Mutations in a minibinder against a Neisseriaceae DUF86 domain-containing protein

Target sequence: MKIDRRQDYLSHIRKAAQNAIDFNQGLLLSDFLADERTQQATVMSLLIVGEAAAKLVNDYPEFTEANAHIPWHSMRGMRNRIAHGYFDIDWTVVWQTVQTALPDLLDKLVDVRGLK

Starting binder sequence: MSRAERRRRAAERDGEAPLSEYDRKKAALFAFIGVKNEEEADEVLLDEGYSKREREIAIRKYREVLAEKERAERQ

Predicted starting complex, target first:
Amino acid sequence: MKIDRRQDYLSHIRKAAQNAIDFNQGLLLSDFLADERTQQATVMSLLIVGEAAAKLVNDYPEFTEANAHIPWHSMRGMRNRIAHGYFDIDWTVVWQTVQTALPDLLDKLVDVRGLK
Amino acid sequence: MSRAERRRRAAERDGEAPLSEYDRKKAALFAFIGVKNEEEADEVLLDEGYSKREREIAIRKYREVLAEKERAERQ
Repeated sequence: MKIDRRQDYLSHIRKAAQNAIDFNQGLLLSDFLADERTQQATVMSLLIVGEAAAKLVNDYPEFTEANAHIPWHSMRGMRNRIAHGYFDIDWTVVWQTVQTALPDLLDKLVDVRGLK
Repeated sequence: MSRAERRRRAAERDGEAPLSEYDRKKAALFAFIGVKNEEEADEVLLDEGYSKREREIAIRKYREVLAEKERAERQ
């Protein structure tokens, strides 16, 4: 019997999103912009989020279409742009993503449908 | 759904009220990672199905983020 990987991929998204938030807890933007180690850890977490989203879109399109309130394609596109344009990354955009988009993503992941 | 289909749906939605401004502005931040400028940000948002009104709102957020970067660099 084929194992359903949806819960696994969702777990990776939740964990990586939470990690990125935690890595940046208590930092100001100026702290983040000066902290290459935290920048790299944060970007790695975003790559994991985007890769897991890409897997869900590719392997479970009916599930992602049923949960269109979650920005699956944006997260996949993000992963691709990080992989192909790392040196063009604007770290202030990354910071804002961690501060607002990731908490919003975690809230939306509470409402996923179709997992039975 | 293909890129072409998402862009077509964005055009179809151009006459509609935007989805929650707050939700679209936050989600747009994913689209801004790895873009080089405002024009590229707009193209990525279009590829992801944002209507013209939604892109205008999101690009305003993009400009706010760049302004914040400029202030932080002067500190």

All structures and changes in binding described here come from computation, not measurement.

Round 1. The starting design, the first incumbent, receives F30T, I33L and K36P. Binder Phe30 sits among target Pro71, Ser74, Met75, Met78, Thr97, Ala101, Leu102 and Leu105. In the following loop, Ile33 touches target Met78, Ile82 and Thr97, and Lys36 forms a salt bridge with target Asp88. Relative to the incumbent, the variant probably binds far worse. It has no reliable placement on the target. Threonine may underfill the largely hydrophobic pocket, although the loop mutations could also be responsible.

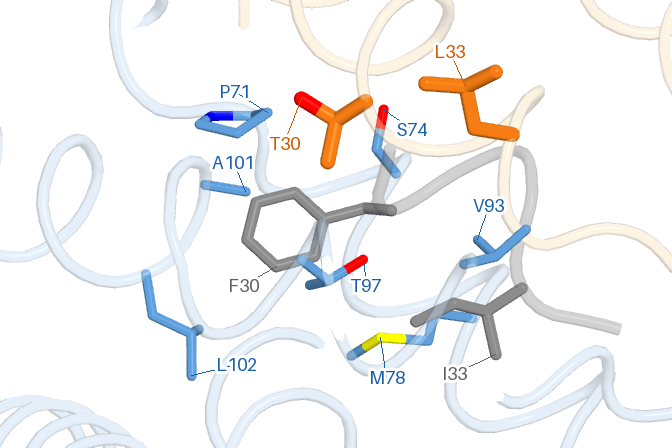
F30T and I33L overlaid on the incumbent's pose near target Met78, Val93 and Leu102, with old side chains gray, new ones orange and target residues blue. Throughout, dashed lines are the polar contacts of just the one model drawn; the description keeps to bonds found in a majority of the models.

Round 2. R6A, F30K and K61A alter the pocket residue and two peripheral ones: binder Arg6 lies against target His73, near the like-charged Arg76, and binder Lys61 grazes target Gln96. The variant's affinity is estimated to be far below the incumbent's. No dependable complex emerges. Burying a charge among methionines and leucines is costly, making Lys30 the likeliest cause.

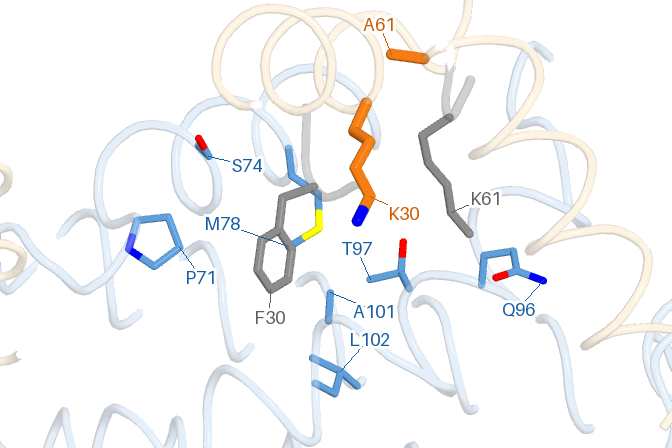
F30K and K61A overlaid on the incumbent's pose, with target Met78, Gln96 and Leu102.

Round 3. A27S, L29Y and F30L fall in the binder's second helix, where Ala27 touches target Pro71 and Leu29 meets target Gln96, Thr97 and Ala101 beside the Phe30 pocket. Carrying these mutations, the design is probably a much weaker binder than the incumbent. Its position is unresolved. Leucine is hydrophobic but may not fill the space of a flat ring, though its effect is not isolated.

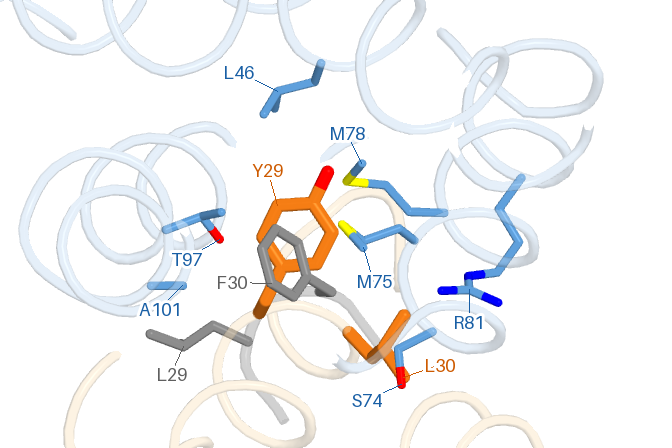
F30L and L29Y overlaid on the incumbent's pose, with target Met75, Met78 and Thr97.

Round 4. K26I, L29N and F30M change the same helix face, including binder Lys26, which rests against target Thr100 and Asp104. Relative to the incumbent, this combination probably binds far worse. The model cannot place it with confidence. Flexible methionine may substitute poorly for a rigid ring, and asparagine brings a polar group to a formerly hydrophobic contact.

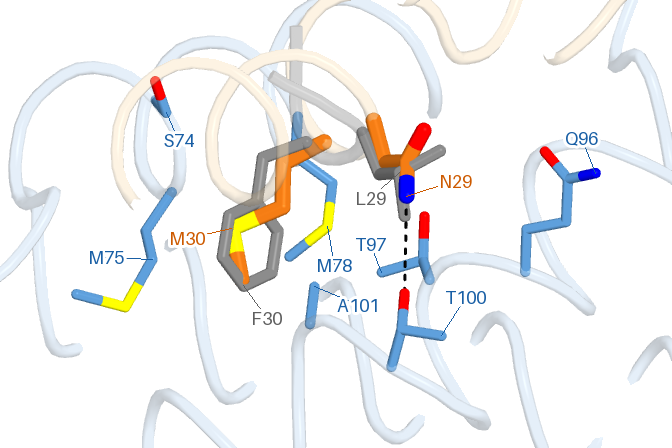
F30M and L29N with target Met78, Gln96, Thr97 and Ala101.

Round 5. A31I and I33Q affect two binder residues whose backbones hydrogen-bond to target Arg81; Ile33 also covers target Met78 and Ile82. The estimated affinity is much lower than the incumbent's. No trustworthy pose is found. Glutamine may suit that nonpolar patch poorly, or the bulkier Ile31 may push the backbone away from the arginine.

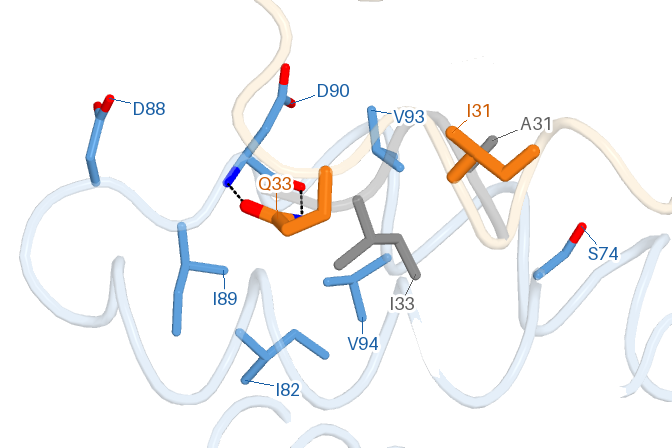
I33Q and A31I with target Ser74, Ile82, Val93 and Val94.

Round 6. F30P is paired with V65K, in the binder's fourth helix, where Val65 touches target Thr92, Val93 and Gln96. With both, the design is probably a far weaker binder than the incumbent. Its docking is uncertain. Proline removes the aromatic ring and tends to distort helices, while lysine puts a charge in a snug contact; either could explain the result.

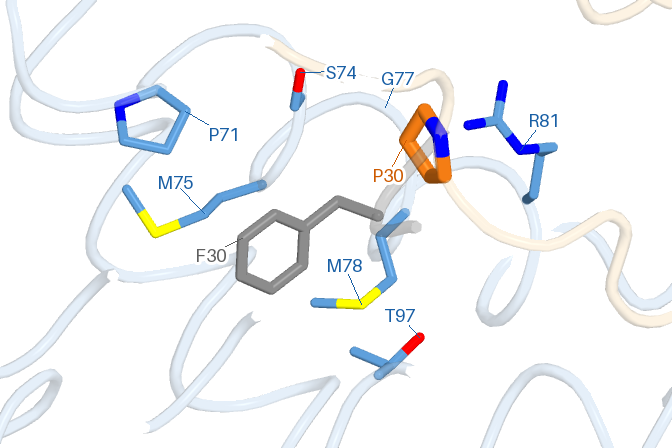
F30P with target Pro71, Met78 and Arg81.

Round 7. M1L and F32M replace binder Met1, which brushes target His73, and Phe32, which lies against target Val93. Relative to the incumbent, the pair probably binds much worse. Leu1 only skims target Glu65 and His73, and Met32 only skims target Arg81 and Val93. Binder Lys36 leaves target Asp88, although Lys26 gains a salt bridge to target Asp104 and Tyr50 a hydrogen bond to target Ser74. Looser coverage of Val93 is a plausible cause.

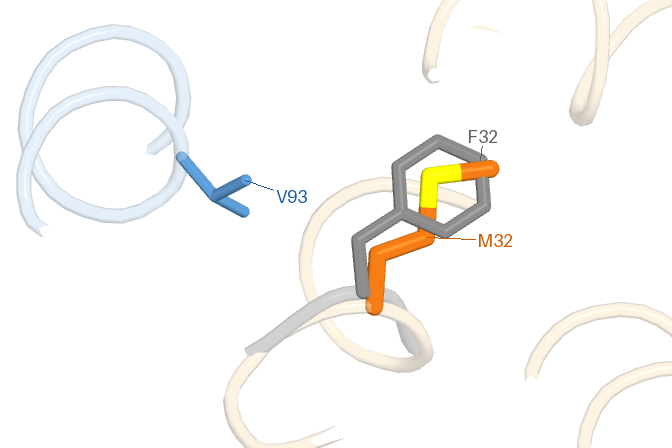
F32M with target Val93.

Round 8. K26H, F30Y and K36F alter the binder residues facing target Asp104, the hydrophobic pocket and target Asp88, respectively. Affinity is estimated to fall far below that of the incumbent. The variant has no well-defined binding mode. Tyrosine keeps the ring but may bury an unpaired hydroxyl, and the loss of two lysines near target aspartates could also contribute.

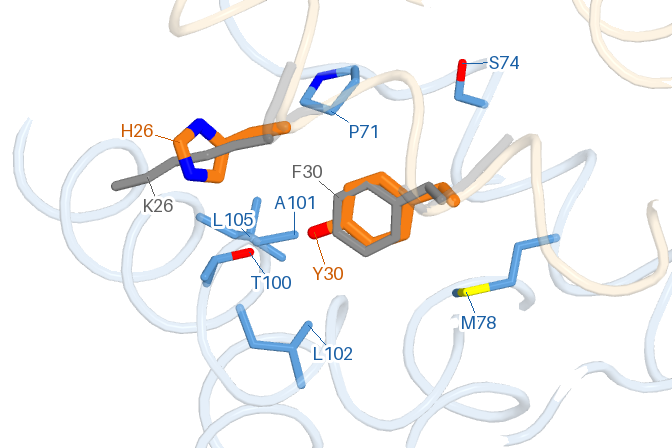
F30Y and K26H with target Met78, Thr100, Leu102 and Leu105.

Round 9. F32H, E48Q and V65L change the binder's Phe32 and Val65, both against target Val93, and its third-helix Glu48, which hydrogen-bonds to target Ser74. So mutated, the design is probably a much weaker binder than the incumbent. No convincing pose results. Glutamine may accept the serine's hydrogen bond less well than a carboxylate, but the changes around Val93 are equally possible causes.

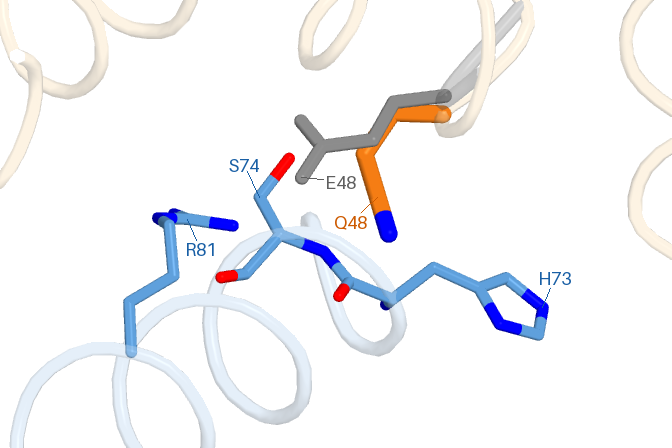
E48Q overlaid on the incumbent's pose, with target His73, Ser74 and Arg81.

Round 10. F30A and V65I shrink the binder's pocket residue and enlarge its contact with target Thr92, Val93 and Gln96. Relative to the incumbent, the variant probably binds far worse. Its placement is unreliable. Alanine would leave the pocket almost empty, presumably a greater disturbance than the single carbon added at position 65.

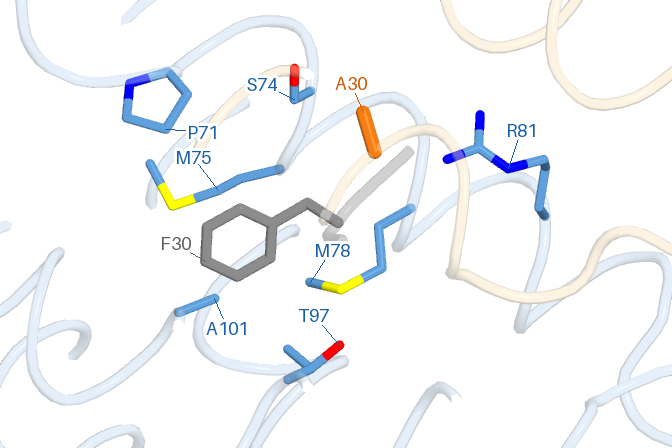
F30A overlaid on the incumbent's pose, with target Met75, Met78 and Ala101.

Round 11. E48H alone replaces the binder glutamate that touches and hydrogen-bonds to target Ser74. The variant's affinity is estimated to be far lower than the incumbent's. No credible complex is obtained. Here the loss traces to one position, suggesting that the carboxylate's charge or reach matters, in keeping with the E48Q variant.

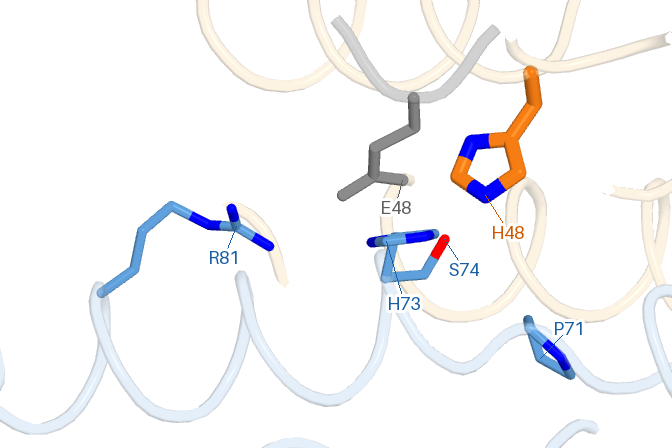
E48H overlaid on the incumbent's pose, with target His73, Ser74 and Arg81.

Round 12. K26M and A27S replace binder Lys26, against target Thr100 and Asp104, and Ala27, against target Pro71. Carrying both, the design is probably a stronger binder than the incumbent, and it takes over that role. Met26 keeps the old contacts and adds target Ala101, while Ser27 stays on Pro71. Binder Tyr22 now meets target Asp104, and Tyr50 hydrogen-bonds to target Ser74. An uncharged chain may suit the pocket's rim, though neither mutation can be credited separately.

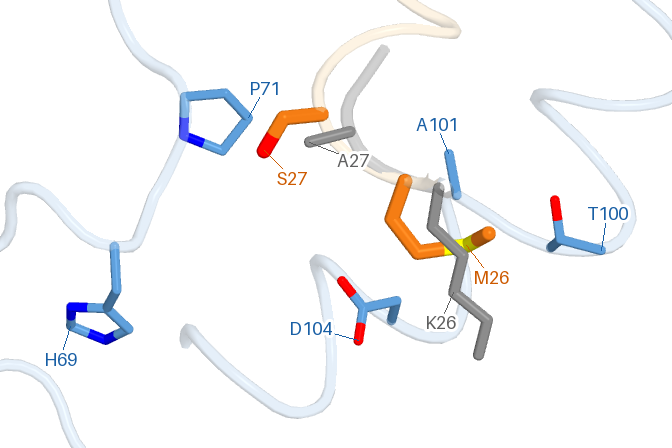
K26M and A27S with target Pro71, Thr100, Ala101 and Asp104.

Round 13. V65I is now made alone, at the binder valine touching target Thr92, Val93 and Gln96. Relative to the incumbent, it probably binds better, and it is carried forward. Ile65 has the same neighbors and may fill the space more fully while keeping valine's branching near the backbone. The predicted gain comes despite the loss of the binder's Phe30 contact with target Leu105, Lys36 salt bridge and Tyr50 hydrogen bond. It also points to F30A as the liability in round 10.

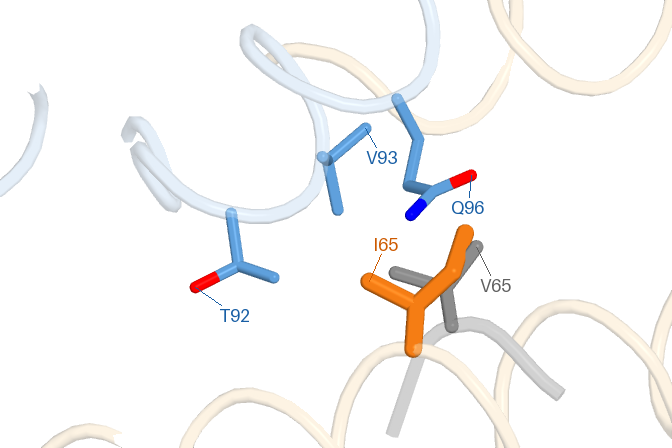
V65I with target Thr92, Val93 and Gln96.

Round 14. Y50W, Y62E and K69I replace binder Tyr50 and Tyr62, which graze target Ser74 and Val93 respectively, and binder Lys69, which touches target Thr92 and forms a salt bridge with Asp90. The estimated affinity is far lower than the incumbent's. The pose becomes indeterminate. Isoleucine cannot pair with the aspartate, but the tyrosine mutations might also disturb the binder's own fold.

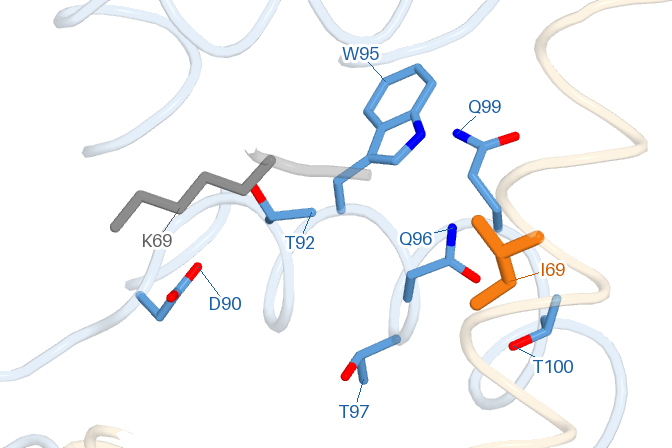
K69I overlaid on the incumbent's pose, with target Asp90, Thr92 and Gln96.

Round 15. L19M, K25Y and L29F change binder Leu19 and Lys25, neither in steady contact with the target, and binder Leu29, which meets target Gln96, Thr97 and Ala101. With these, the design is probably a stronger binder than the incumbent, which it replaces. Met19 reaches from its loop to target His69 and Pro71, Phe29 adds target Thr100, and Tyr25 makes no lasting contact. Binder Tyr22 gains a hydrogen bond to target Asp104, Asp23 no longer lies close to that like charge, and Ile33 shifts from target Thr97 to Val93 and Val94. Broader nonpolar coverage may explain the gain, which belongs to the set as a whole.

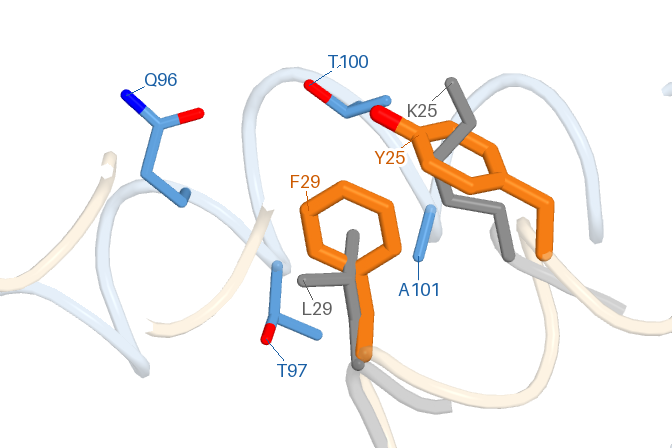
L29F and K25Y with target Gln96, Thr97, Thr100 and Ala101.

Round 16. I33L alters only the binder loop residue nestled among target Met78, Ile82, Val93 and Val94. Relative to the incumbent, it probably binds far worse. Leu33 keeps the backbone hydrogen bond to target Arg81 but trades Ile82 for Thr97. Since the two side chains are isomers, shape seems to matter here as well as hydrophobicity, though this modest shift does not fully explain so large a drop.

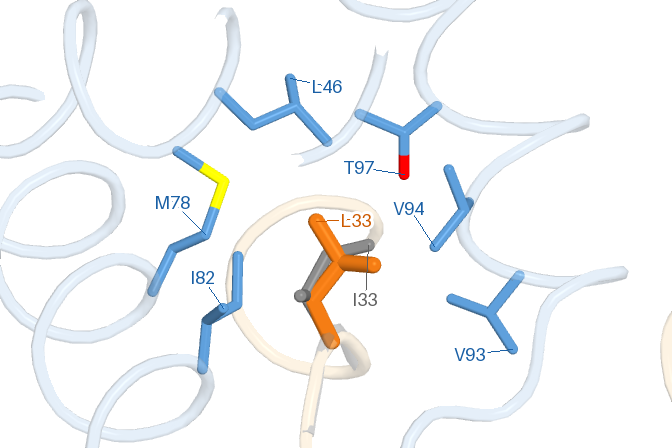
I33L with target Met78, Ile82, Val93, Val94 and Thr97.

Round 17. D23T and E68N replace binder Asp23, now in a salt bridge with target Lys108, and Glu68, which hydrogen-bonds to target Gln96. Affinity is estimated to be much lower than the incumbent's. Thr23 only brushes Lys108, and Asn68 only brushes target Leu29 and Gln96. Binder Met19 and Tyr22 lose their packing, although Phe30 regains target Leu105 and Lys36 its salt bridge. Removing the two carboxylates plausibly loosens the edges of the interface.

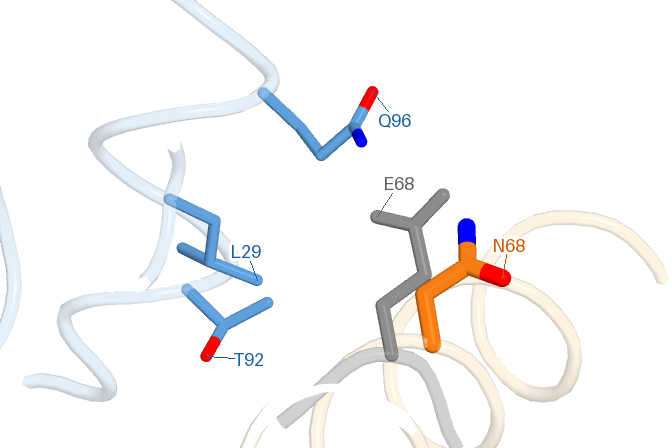
E68N with target Leu29, Thr92 and Gln96.

The best design is the incumbent from round 15, carrying L19M, K25Y, K26M, A27S, L29F and V65I. It is predicted to bind far better than the starting design, with a confidently modelled interface.

Final binder sequence: MSRAERRRRAAERDGEAPMSEYDRYMSAFFAFIGVKNEEEADEVLLDEGYSKREREIAIRKYREILAEKERAERQ

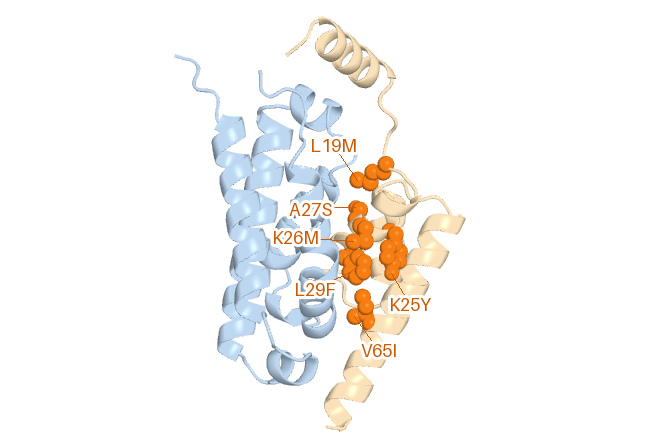
The final complex, with the target pale blue, the binder pale orange and side chains that differ from the start as orange spheres.

The predictions favor a hydrophobic center with closely matched shapes: binder Phe30 in the pocket around target Met75, Met78 and Leu102, and Ile33 against target Met78, Ile82, Val93 and Val94. Every variant lacking Phe30 fares much worse, though each carries other mutations, and even leucine is disfavored at position 33. Around this center, the predictions favor somewhat fuller nonpolar contacts: Ile65 at target Thr92, Val93 and Gln96 and, as parts of combined changes, Met19, Met26 and Phe29.

The favored polar contacts are binder Glu48 with target Ser74, which Ser27 also hydrogen-bonds in the final model, and the backbone of binder residues 30, 31 and 33 with target Arg81. With less direct evidence, the predictions also support retaining binder Asp23 opposite target Lys108, Glu68 opposite target Gln96, and Phe32. They argue against shrinking, reshaping or adding polarity to the central side chains, and against removing the carboxylates that have partners on the target.